User: The target is an ACP-like domain-containing protein from Moraxella, possibly just one domain of it, and the binder is a 94-residue minibinder.

Target sequence: MKALKTIAPVLALGLAFAGTAHAQTMDARQADATATKVRQVTYQCNAGGRVTVNFGFNKHNLPTFAEARLGGKTRFLPINLAESDSMDTNFGDENSWNISTDALTLSNYHKSSLMVQDSDANIAYKNCRVVSTKRIKG

Starting binder: DEELFKEGDKILEEVGKEYESNLYTEEEKKKYKEAKKKAEKTGKKPKKPKKIITLEIPLTYKGKTYIITLEFNGNKISLYEQMEEALKEIEKLN

This is the structural model for those sequences.
Amino acid sequence: MKALKTIAPVLALGLAFAGTAHAQTMDARQADATATKVRQVTYQCNAGGRVTVNFGFNKHNLPTFAEARLGGKTRFLPINLAESDSMDTNFGDENSWNISTDALTLSNYHKSSLMVQDSDANIAYKNCRVVSTKRIKG
Amino acid sequence: DEELFKEGDKILEEVGKEYESNLYTEEEKKKYKEAKKKAEKTGKKPKKPKKIITLEIPLTYKGKTYIITLEFNGNKISLYEQMEEALKEIEKLN
Repeated sequence: MKALKTIAPVLALGLAFAGTAHAQTMDARQADATATKVRQVTYQCNAGGRVTVNFGFNKHNLPTFAEARLGGKTRFLPINLAESDSMDTNFGDENSWNISTDALTLSNYHKSSLMVQDSDANIAYKNCRVVSTKRIKG
Repeated sequence: DEELFKEGDKILEEVGKEYESNLYTEEEKKKYKEAKKKAEKTGKKPKKPKKIITLEIPLTYKGKTYIITLEFNGNKISLYEQMEEALKEIEKLN
């Protein structure tokens, strides 16, 4: 009989390790429901002009979604867990409208970069600077 | 068990700091930053080298020591999700 047992649950986010053609995003309901804080950032961009983005952050102050009016529609873009890491944060699938920022946190959102691609992978907003921020929730 | 999950969060905050800053070398970070600037001309996001590391975290709960295995790709949200699943399993065993 072994008195000390080792349990090594392996939780692979299998989609983060798969070499698929499609990026893996967090479930939209989960991204919305877990966001306890929301911050609005308005950017001025050399391409695309002015855009306003709402970023959601969870209880650990990590980003779960970006929401913005893009291409005439309000788009809710959950974090892309497969493509987000310590170098940048990505929201939305790569084959849809998507937003890229620096590695975003609740402590740095007010000065983070922005790049937006449309569903054809054309850059719609680039060379963006933050011009204002607003606390929406939390 | 509230204390168990608070301990998990504390461990991951410390582990996240250590491995997040060291996952990529300074040269890899610089190359990726330069590639992002070029992407504004080409219209396509550059690809990052994919890195996955395995973390083995010892945790003592109710007199027993468990080894929690986590896979970290640079995204702390996935670490918290994996830890929560592991702690739920540990809780079921006690």

What is the site like?

Model: It centres on the target's stretch from Ile79 to Asp88, where the acidic Glu83, Asp85 and Asp88 lie among the hydrophobic Ile79, Leu81 and Met87. Binder lysines pair with the acids, while the binder's third helix rests against target Met26, Leu62, Ile79 and Leu81. All structures and binding outcomes here come from computation, not measurement. Each trial is compared with the reference, the best design up to that point.

User: What does E81L do in the binder's third helix?

Model: It is predicted to strengthen binding, and this design becomes the reference. Binder Glu81 hydrogen-bonds to target Gln30, whereas the leucine lies against target Met26 and the target's own Leu81. A nonpolar side chain plausibly suits those neighbours better. The binder also shifts: its Asp9 and Lys36 gain salt bridges to target Lys59 and Asp102, while its Ile77 leaves target Met26 and Ile79.

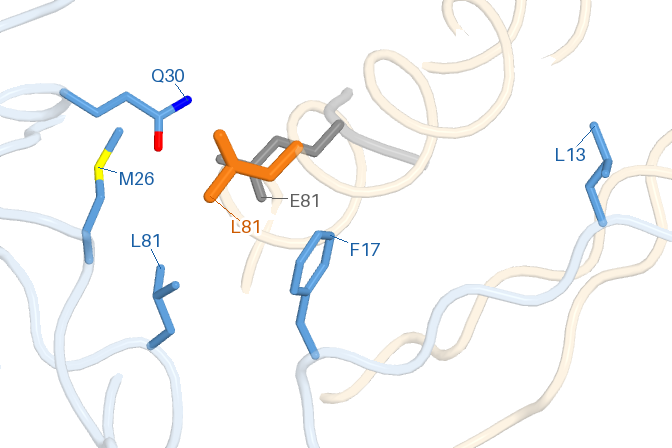
E81L with target Leu13, Phe17, Met26, Gln30 and Leu81, showing the old side chain in gray, the new one in orange and target residues in blue. These views use one predicted model apiece and draw its polar contacts as dashes; the text follows the consensus of the predictions, so the two can differ.

User: And E40D, in the second helix?

Model: The predicted effect is neutral, so the reference stands. The shorter acid keeps the backbone hydrogen bond to target Lys126 and rests against Asn127. A bond made by the main chain need not depend on side-chain length.

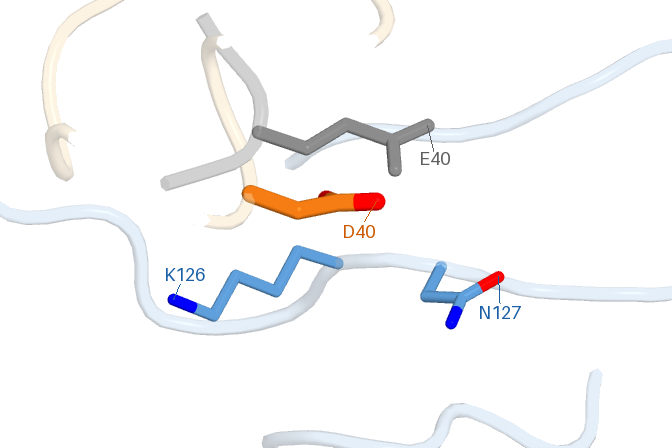
E40D with target Lys126 and Asn127.

User: What about A35E, in the same helix?

Model: Predicted binding is about the same, and the substitution is dropped. Neither alanine nor glutamate holds a lasting contact with the target, so the added charge has no evident partner there.

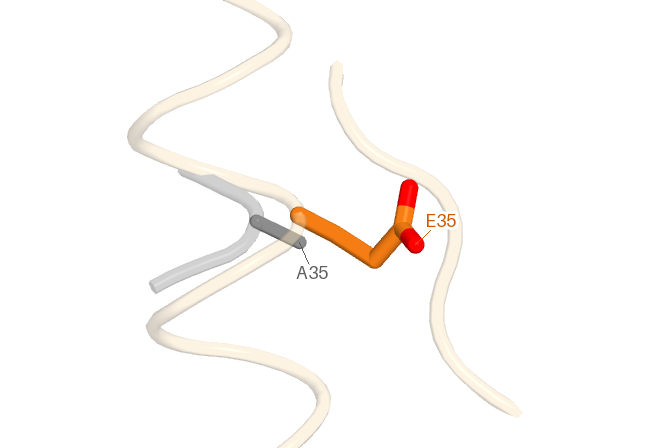
A35E, with no target residue near enough to draw.

User: How does L93Q fare, at the end of the third helix?

Model: It makes no appreciable difference to predicted binding, and Leu93 stays. The position turns from hydrophobic to polar, but neither side chain engages the target consistently.

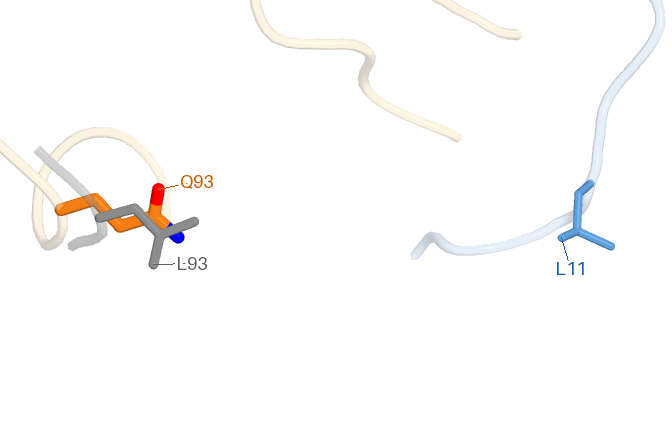
L93Q with target Leu11.

User: What if the loop substitutions K45G, K50E and N75H are combined with E71R in the second strand?

Model: The predicted effect is strongly negative, and none is kept. Binder Lys45 hydrogen-bonds to target Asn90 and Ser100 and lies against Met115, all of which glycine gives up. Reversing the charge of binder Lys50 removes its salt bridge to target Glu83.

There are gains too: binder Arg71 meets target Phe17, and binder His75 extends the asparagine's contact with target Ser84 to Pro63, Ile79 and Asp85. Losing the lysines beside an acidic surface probably outweighs these, though the trial isolates no single substitution.

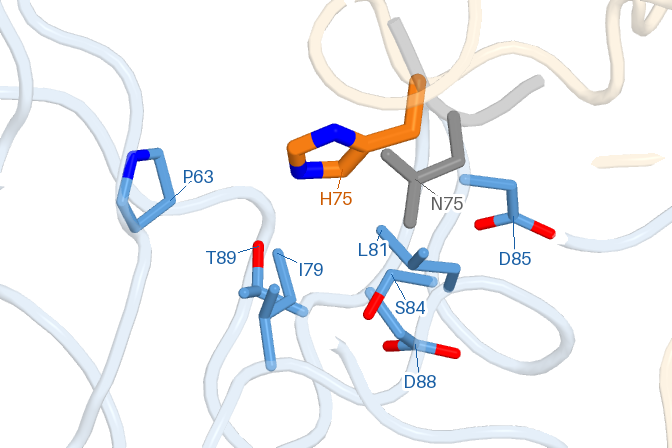
N75H with target Pro63, Ile79, Leu81, Ser84, Asp85, Asp88 and Thr89.

User: What happens with Q82N, in the third helix?

Model: It is predicted to weaken binding greatly, so Gln82 remains. The glutamine lies against target Phe17, while asparagine, one methylene shorter, finds no stable contact, and the binder docks differently. The amide is unchanged, so reach may matter, as may asparagine's poorer fit to a helix.

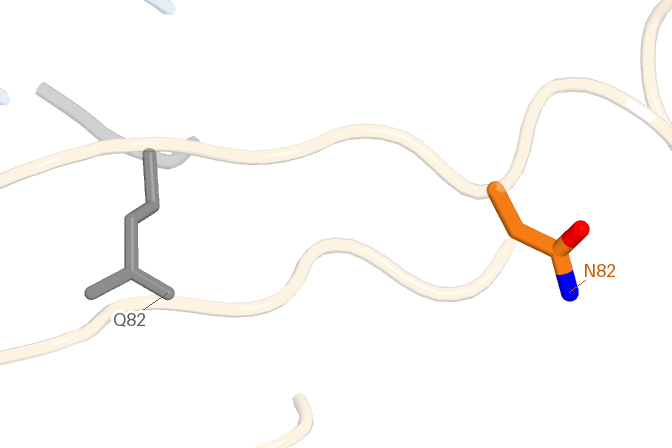
Q82N, with the old binder superimposed on the new pose and no target residue near enough to draw.

User: What about E40Q, I68K, S78P and I90V together?

Model: Their predicted effect is neutral, and the reference is unchanged. Binder Gln40 hydrogen-bonds to the backbone of target Asn127, replacing the bond to Lys126. In the third helix, Pro78 sits against target Phe17 and Leu81, where serine only grazes Leu81. Binder positions 68, in the second strand, and 90, in the third helix, lose marginal contact with target Leu13.

The binder shifts, gaining hydrogen bonds to target Ile123 and Ser84 but losing the salt bridges to Lys59 and Asp102. These changes may offset one another.

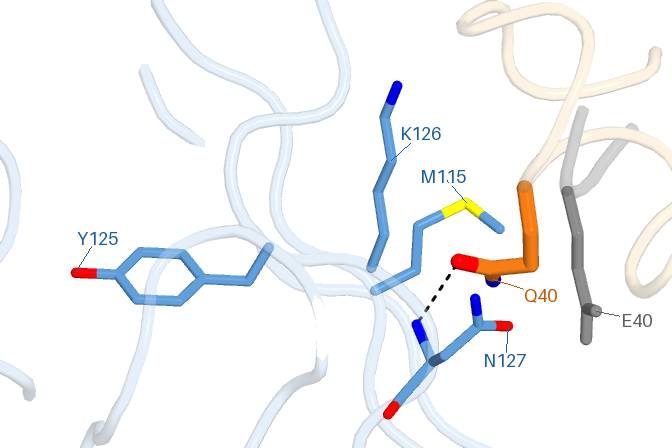
E40Q with target Met115, Tyr125, Lys126 and Asn127.

User: And A86N, in the third helix?

Model: A large weakening of binding is predicted, and the substitution is rejected. Binder Ala86 only brushes target Leu15. Asparagine has no lasting contact, and the binder adopts a different pose. So faint a contact hardly explains the loss, but a larger, polar residue that favors helices less may disturb how this helix sits.

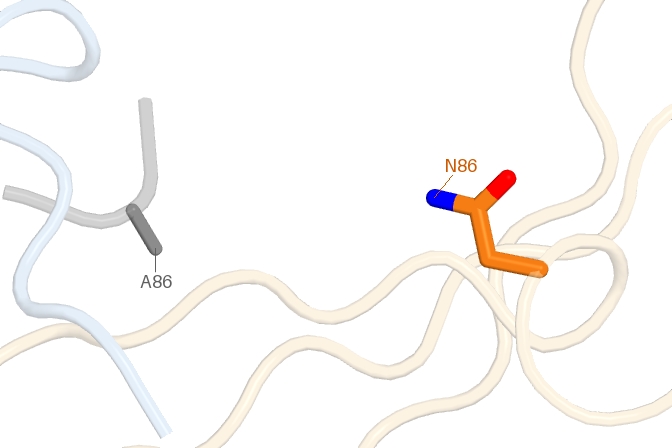
A86N, with the old binder overlaid on the new pose and no target residue within drawing range.

User: What does K44R do, in the loop after the second helix?

Model: Predicted binding holds level, so Lys44 stays. Lysine just reaches target Gln117, while arginine hydrogen-bonds to the backbone of target Asp120 and Ala121. Such bonds compete with water, which may be why they bring no clear benefit.

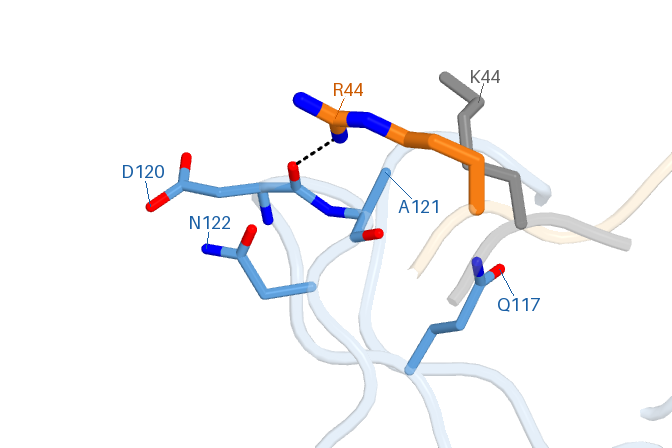
K44R with target Gln117, Asp120, Ala121 and Asn122.

User: How about I67L, in the second strand?

Model: The predicted effect is negligible, and Ile67 is retained. It rests on target Val10 and shares a backbone hydrogen bond with target Leu13, whereas leucine merely skims target Leu11. Losing those contacts without cost suggests that they contribute little.

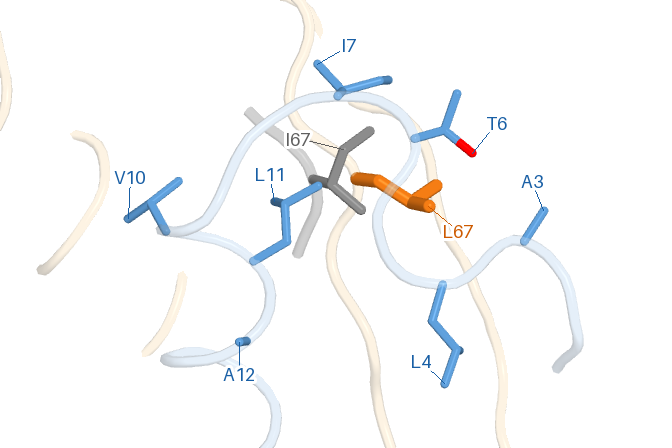
I67L with target Ala3, Leu4, Thr6, Ile7, Val10, Leu11 and Ala12.

User: What comes of combining N22Q, E40D, L59I and K76R?

Model: The predicted effect is positive, and all four enter the reference. Binder positions 22, in the first helix, and 59, in the first strand, have no steady contact before or after. Binder Asp40 lies against target Lys126 without the earlier backbone bond, and Arg76, in the third helix, touches target Leu62 more lightly than lysine does.

Elsewhere, binder Tyr24 gains packing with target Asp85, and binder Ile77 with target Met26 and Thr64, although some hydrogen bonds disappear. That packing may help, but no single substitution can be credited, and E40D alone is neutral in its earlier trial.

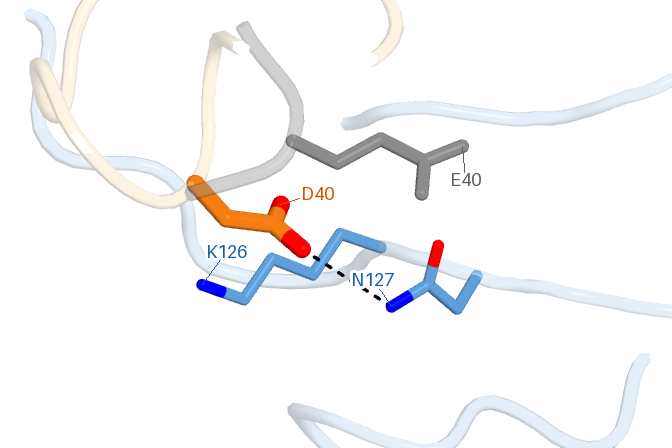
E40D with target Lys126 and Asn127.

User: And G16A, in the first helix?

Model: It leaves predicted binding much as it is and is not carried forward. Alanine generally suits helices better than glycine, but neither residue keeps contact with the target here.

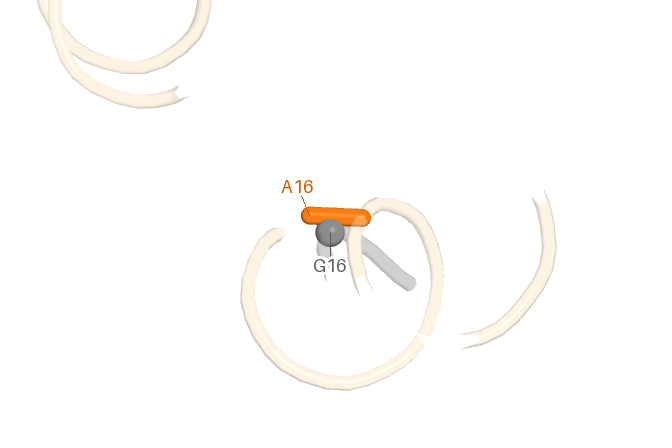
G16A, with no target residue close enough to show.

User: What does I77T do, in the third helix?

Model: It is predicted to strengthen binding and joins the reference. Binder Ile77 contacts target Met26, Leu62, Thr64, Ile79 and Leu81. Threonine keeps the packing with Ile79 and Leu81 and adds a hydrogen bond to the backbone of target Pro63. Its methyl and hydroxyl groups appear to suit a spot where hydrophobic side chains border an accessible backbone.

Nearby, binder Asn73 replaces Asn75 in bonding to the backbone of target Ser84, and binder Ser78 settles against target Leu81, which may also contribute.

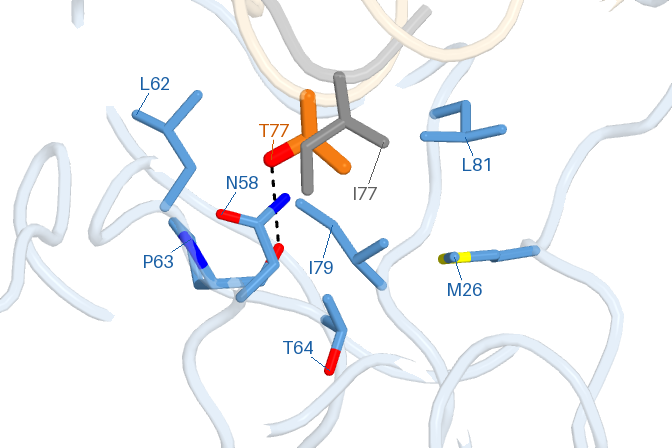
I77T with target Met26, Asn58, Leu62, Pro63, Thr64, Ile79 and Leu81.

User: What about K33L, in the second helix?

Model: No real change in binding is predicted, so Lys33 stays. Lysine has no stable target contact, and leucine only grazes target Met87, probably burying too little surface to matter.

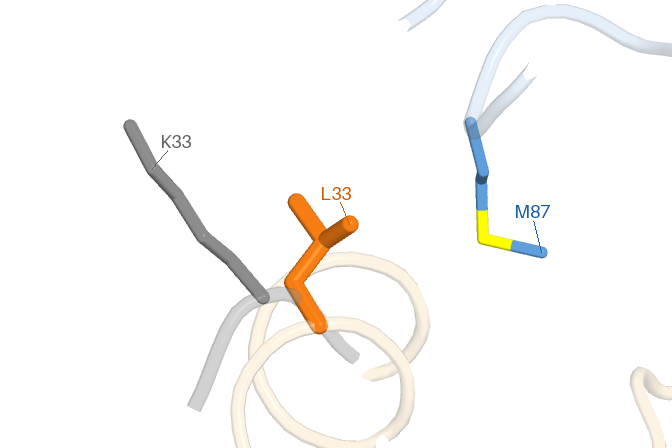
K33L with target Met87.

User: How does V15Y fare, in the first helix?

Model: Its predicted effect is neutral, and it is set aside. Like valine, the much larger tyrosine has no lasting contact with the target. Binder Tyr66 picks up packing with target Leu11, to no evident advantage.

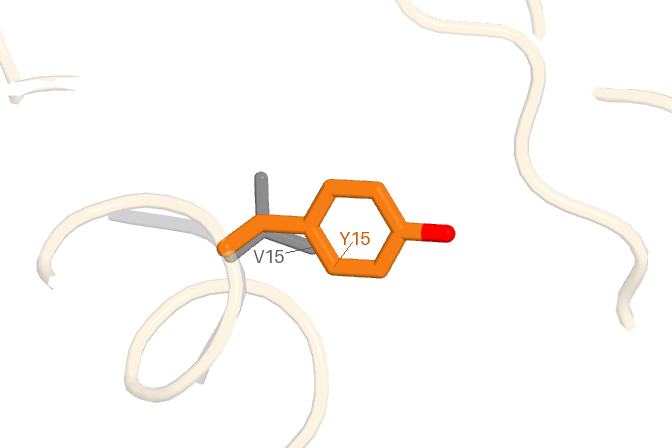
V15Y, with no target residue near enough to draw.

User: And V15I, G16D, T69K and R76M as a group?

Model: Predicted binding is essentially unchanged, and the reference stands. Binder positions 15 and 16 still do not engage the target. In the second strand, Lys69 rests on target Ala16, where threonine brushes Phe17. Binder Met76 lies against target Leu62 just as arginine does in this reference, suggesting that the contact uses the side chain's nonpolar length. Binder Asp9 loses its contacts with target Lys59 and His60, without a net penalty.

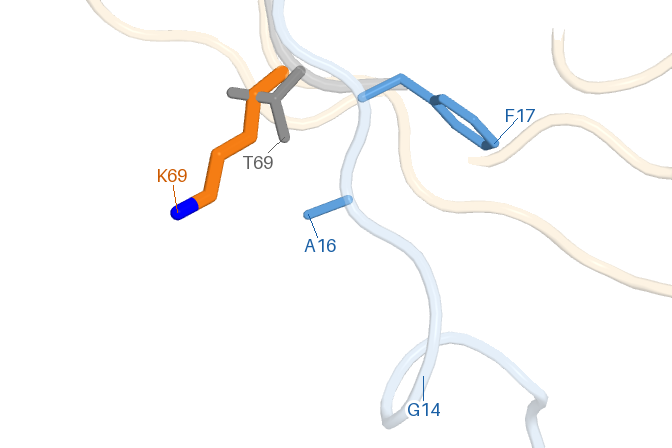
T69K with target Gly14, Ala16 and Phe17.

User: What does E85G do, in the third helix?

Model: The predicted effect is again neutral, and Glu85 is kept. The glutamate only skims target Thr20, so there seems little to lose when glycine gives up that contact.

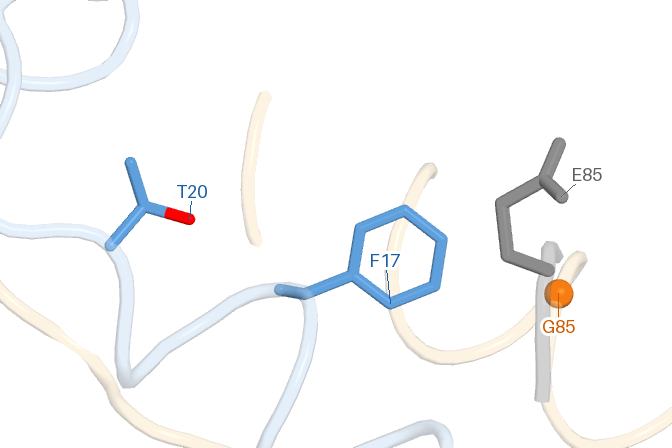
E85G with target Phe17 and Thr20.

User: Which design is best overall?

Model: It is the one carrying N22Q, E40D, L59I, K76R, I77T and E81L. It is predicted to bind far more strongly than the starting binder, and its interface is modelled with confidence.

Final binder: DEELFKEGDKILEEVGKEYESQLYTEEEKKKYKEAKKKADKTGKKPKKPKKIITLEIPITYKGKTYIITLEFNGNRTSLYLQMEEALKEIEKLN

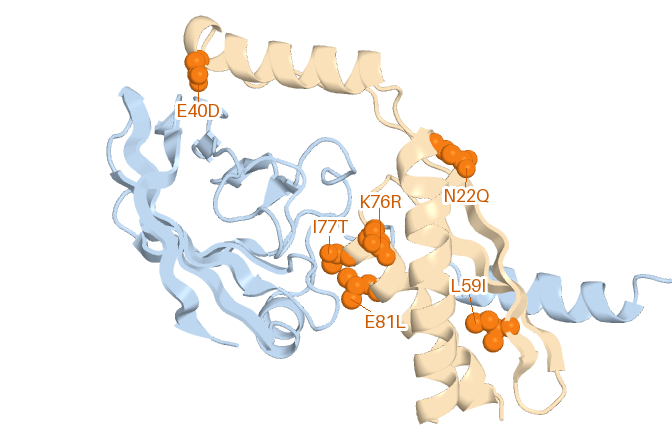
The whole final complex, with the target in pale blue, the binder in pale orange and side chains that differ from the start as orange spheres.

User: What does this target want from a binder?

Model: The predictions favor positive charge facing the target's acidic loop, with binder Lys36, Lys48 and Lys50 meeting the cluster of target Glu83, Asp85 and Asp88. Binder Tyr24 and Tyr32 cover target Met87 while hydrogen-bonding to neighbouring acids, and binder Lys45 reaches target Asn90. Most of these roles rest on modelled contacts alone.

On the binder's third helix, the predictions favor hydrophobic leucine at 81, against target Met26 and Leu81, and threonine at 77, which packs while bonding to the backbone of target Pro63. Binder Tyr80 and a long side chain at 76 cover target Leu62. In the second helix, position 40 tolerates glutamate, aspartate or glutamine.

The predictions argue against asparagine in place of binder Gln82 or Ala86, and against the combination that removes Lys45 and reverses the charge of Lys50. Single substitutions at binder positions with little or no target contact, such as 15, 16, 33, 35 and 93, are mostly predicted to be neutral, but Ala86 shows that a lightly contacting position can still be sensitive.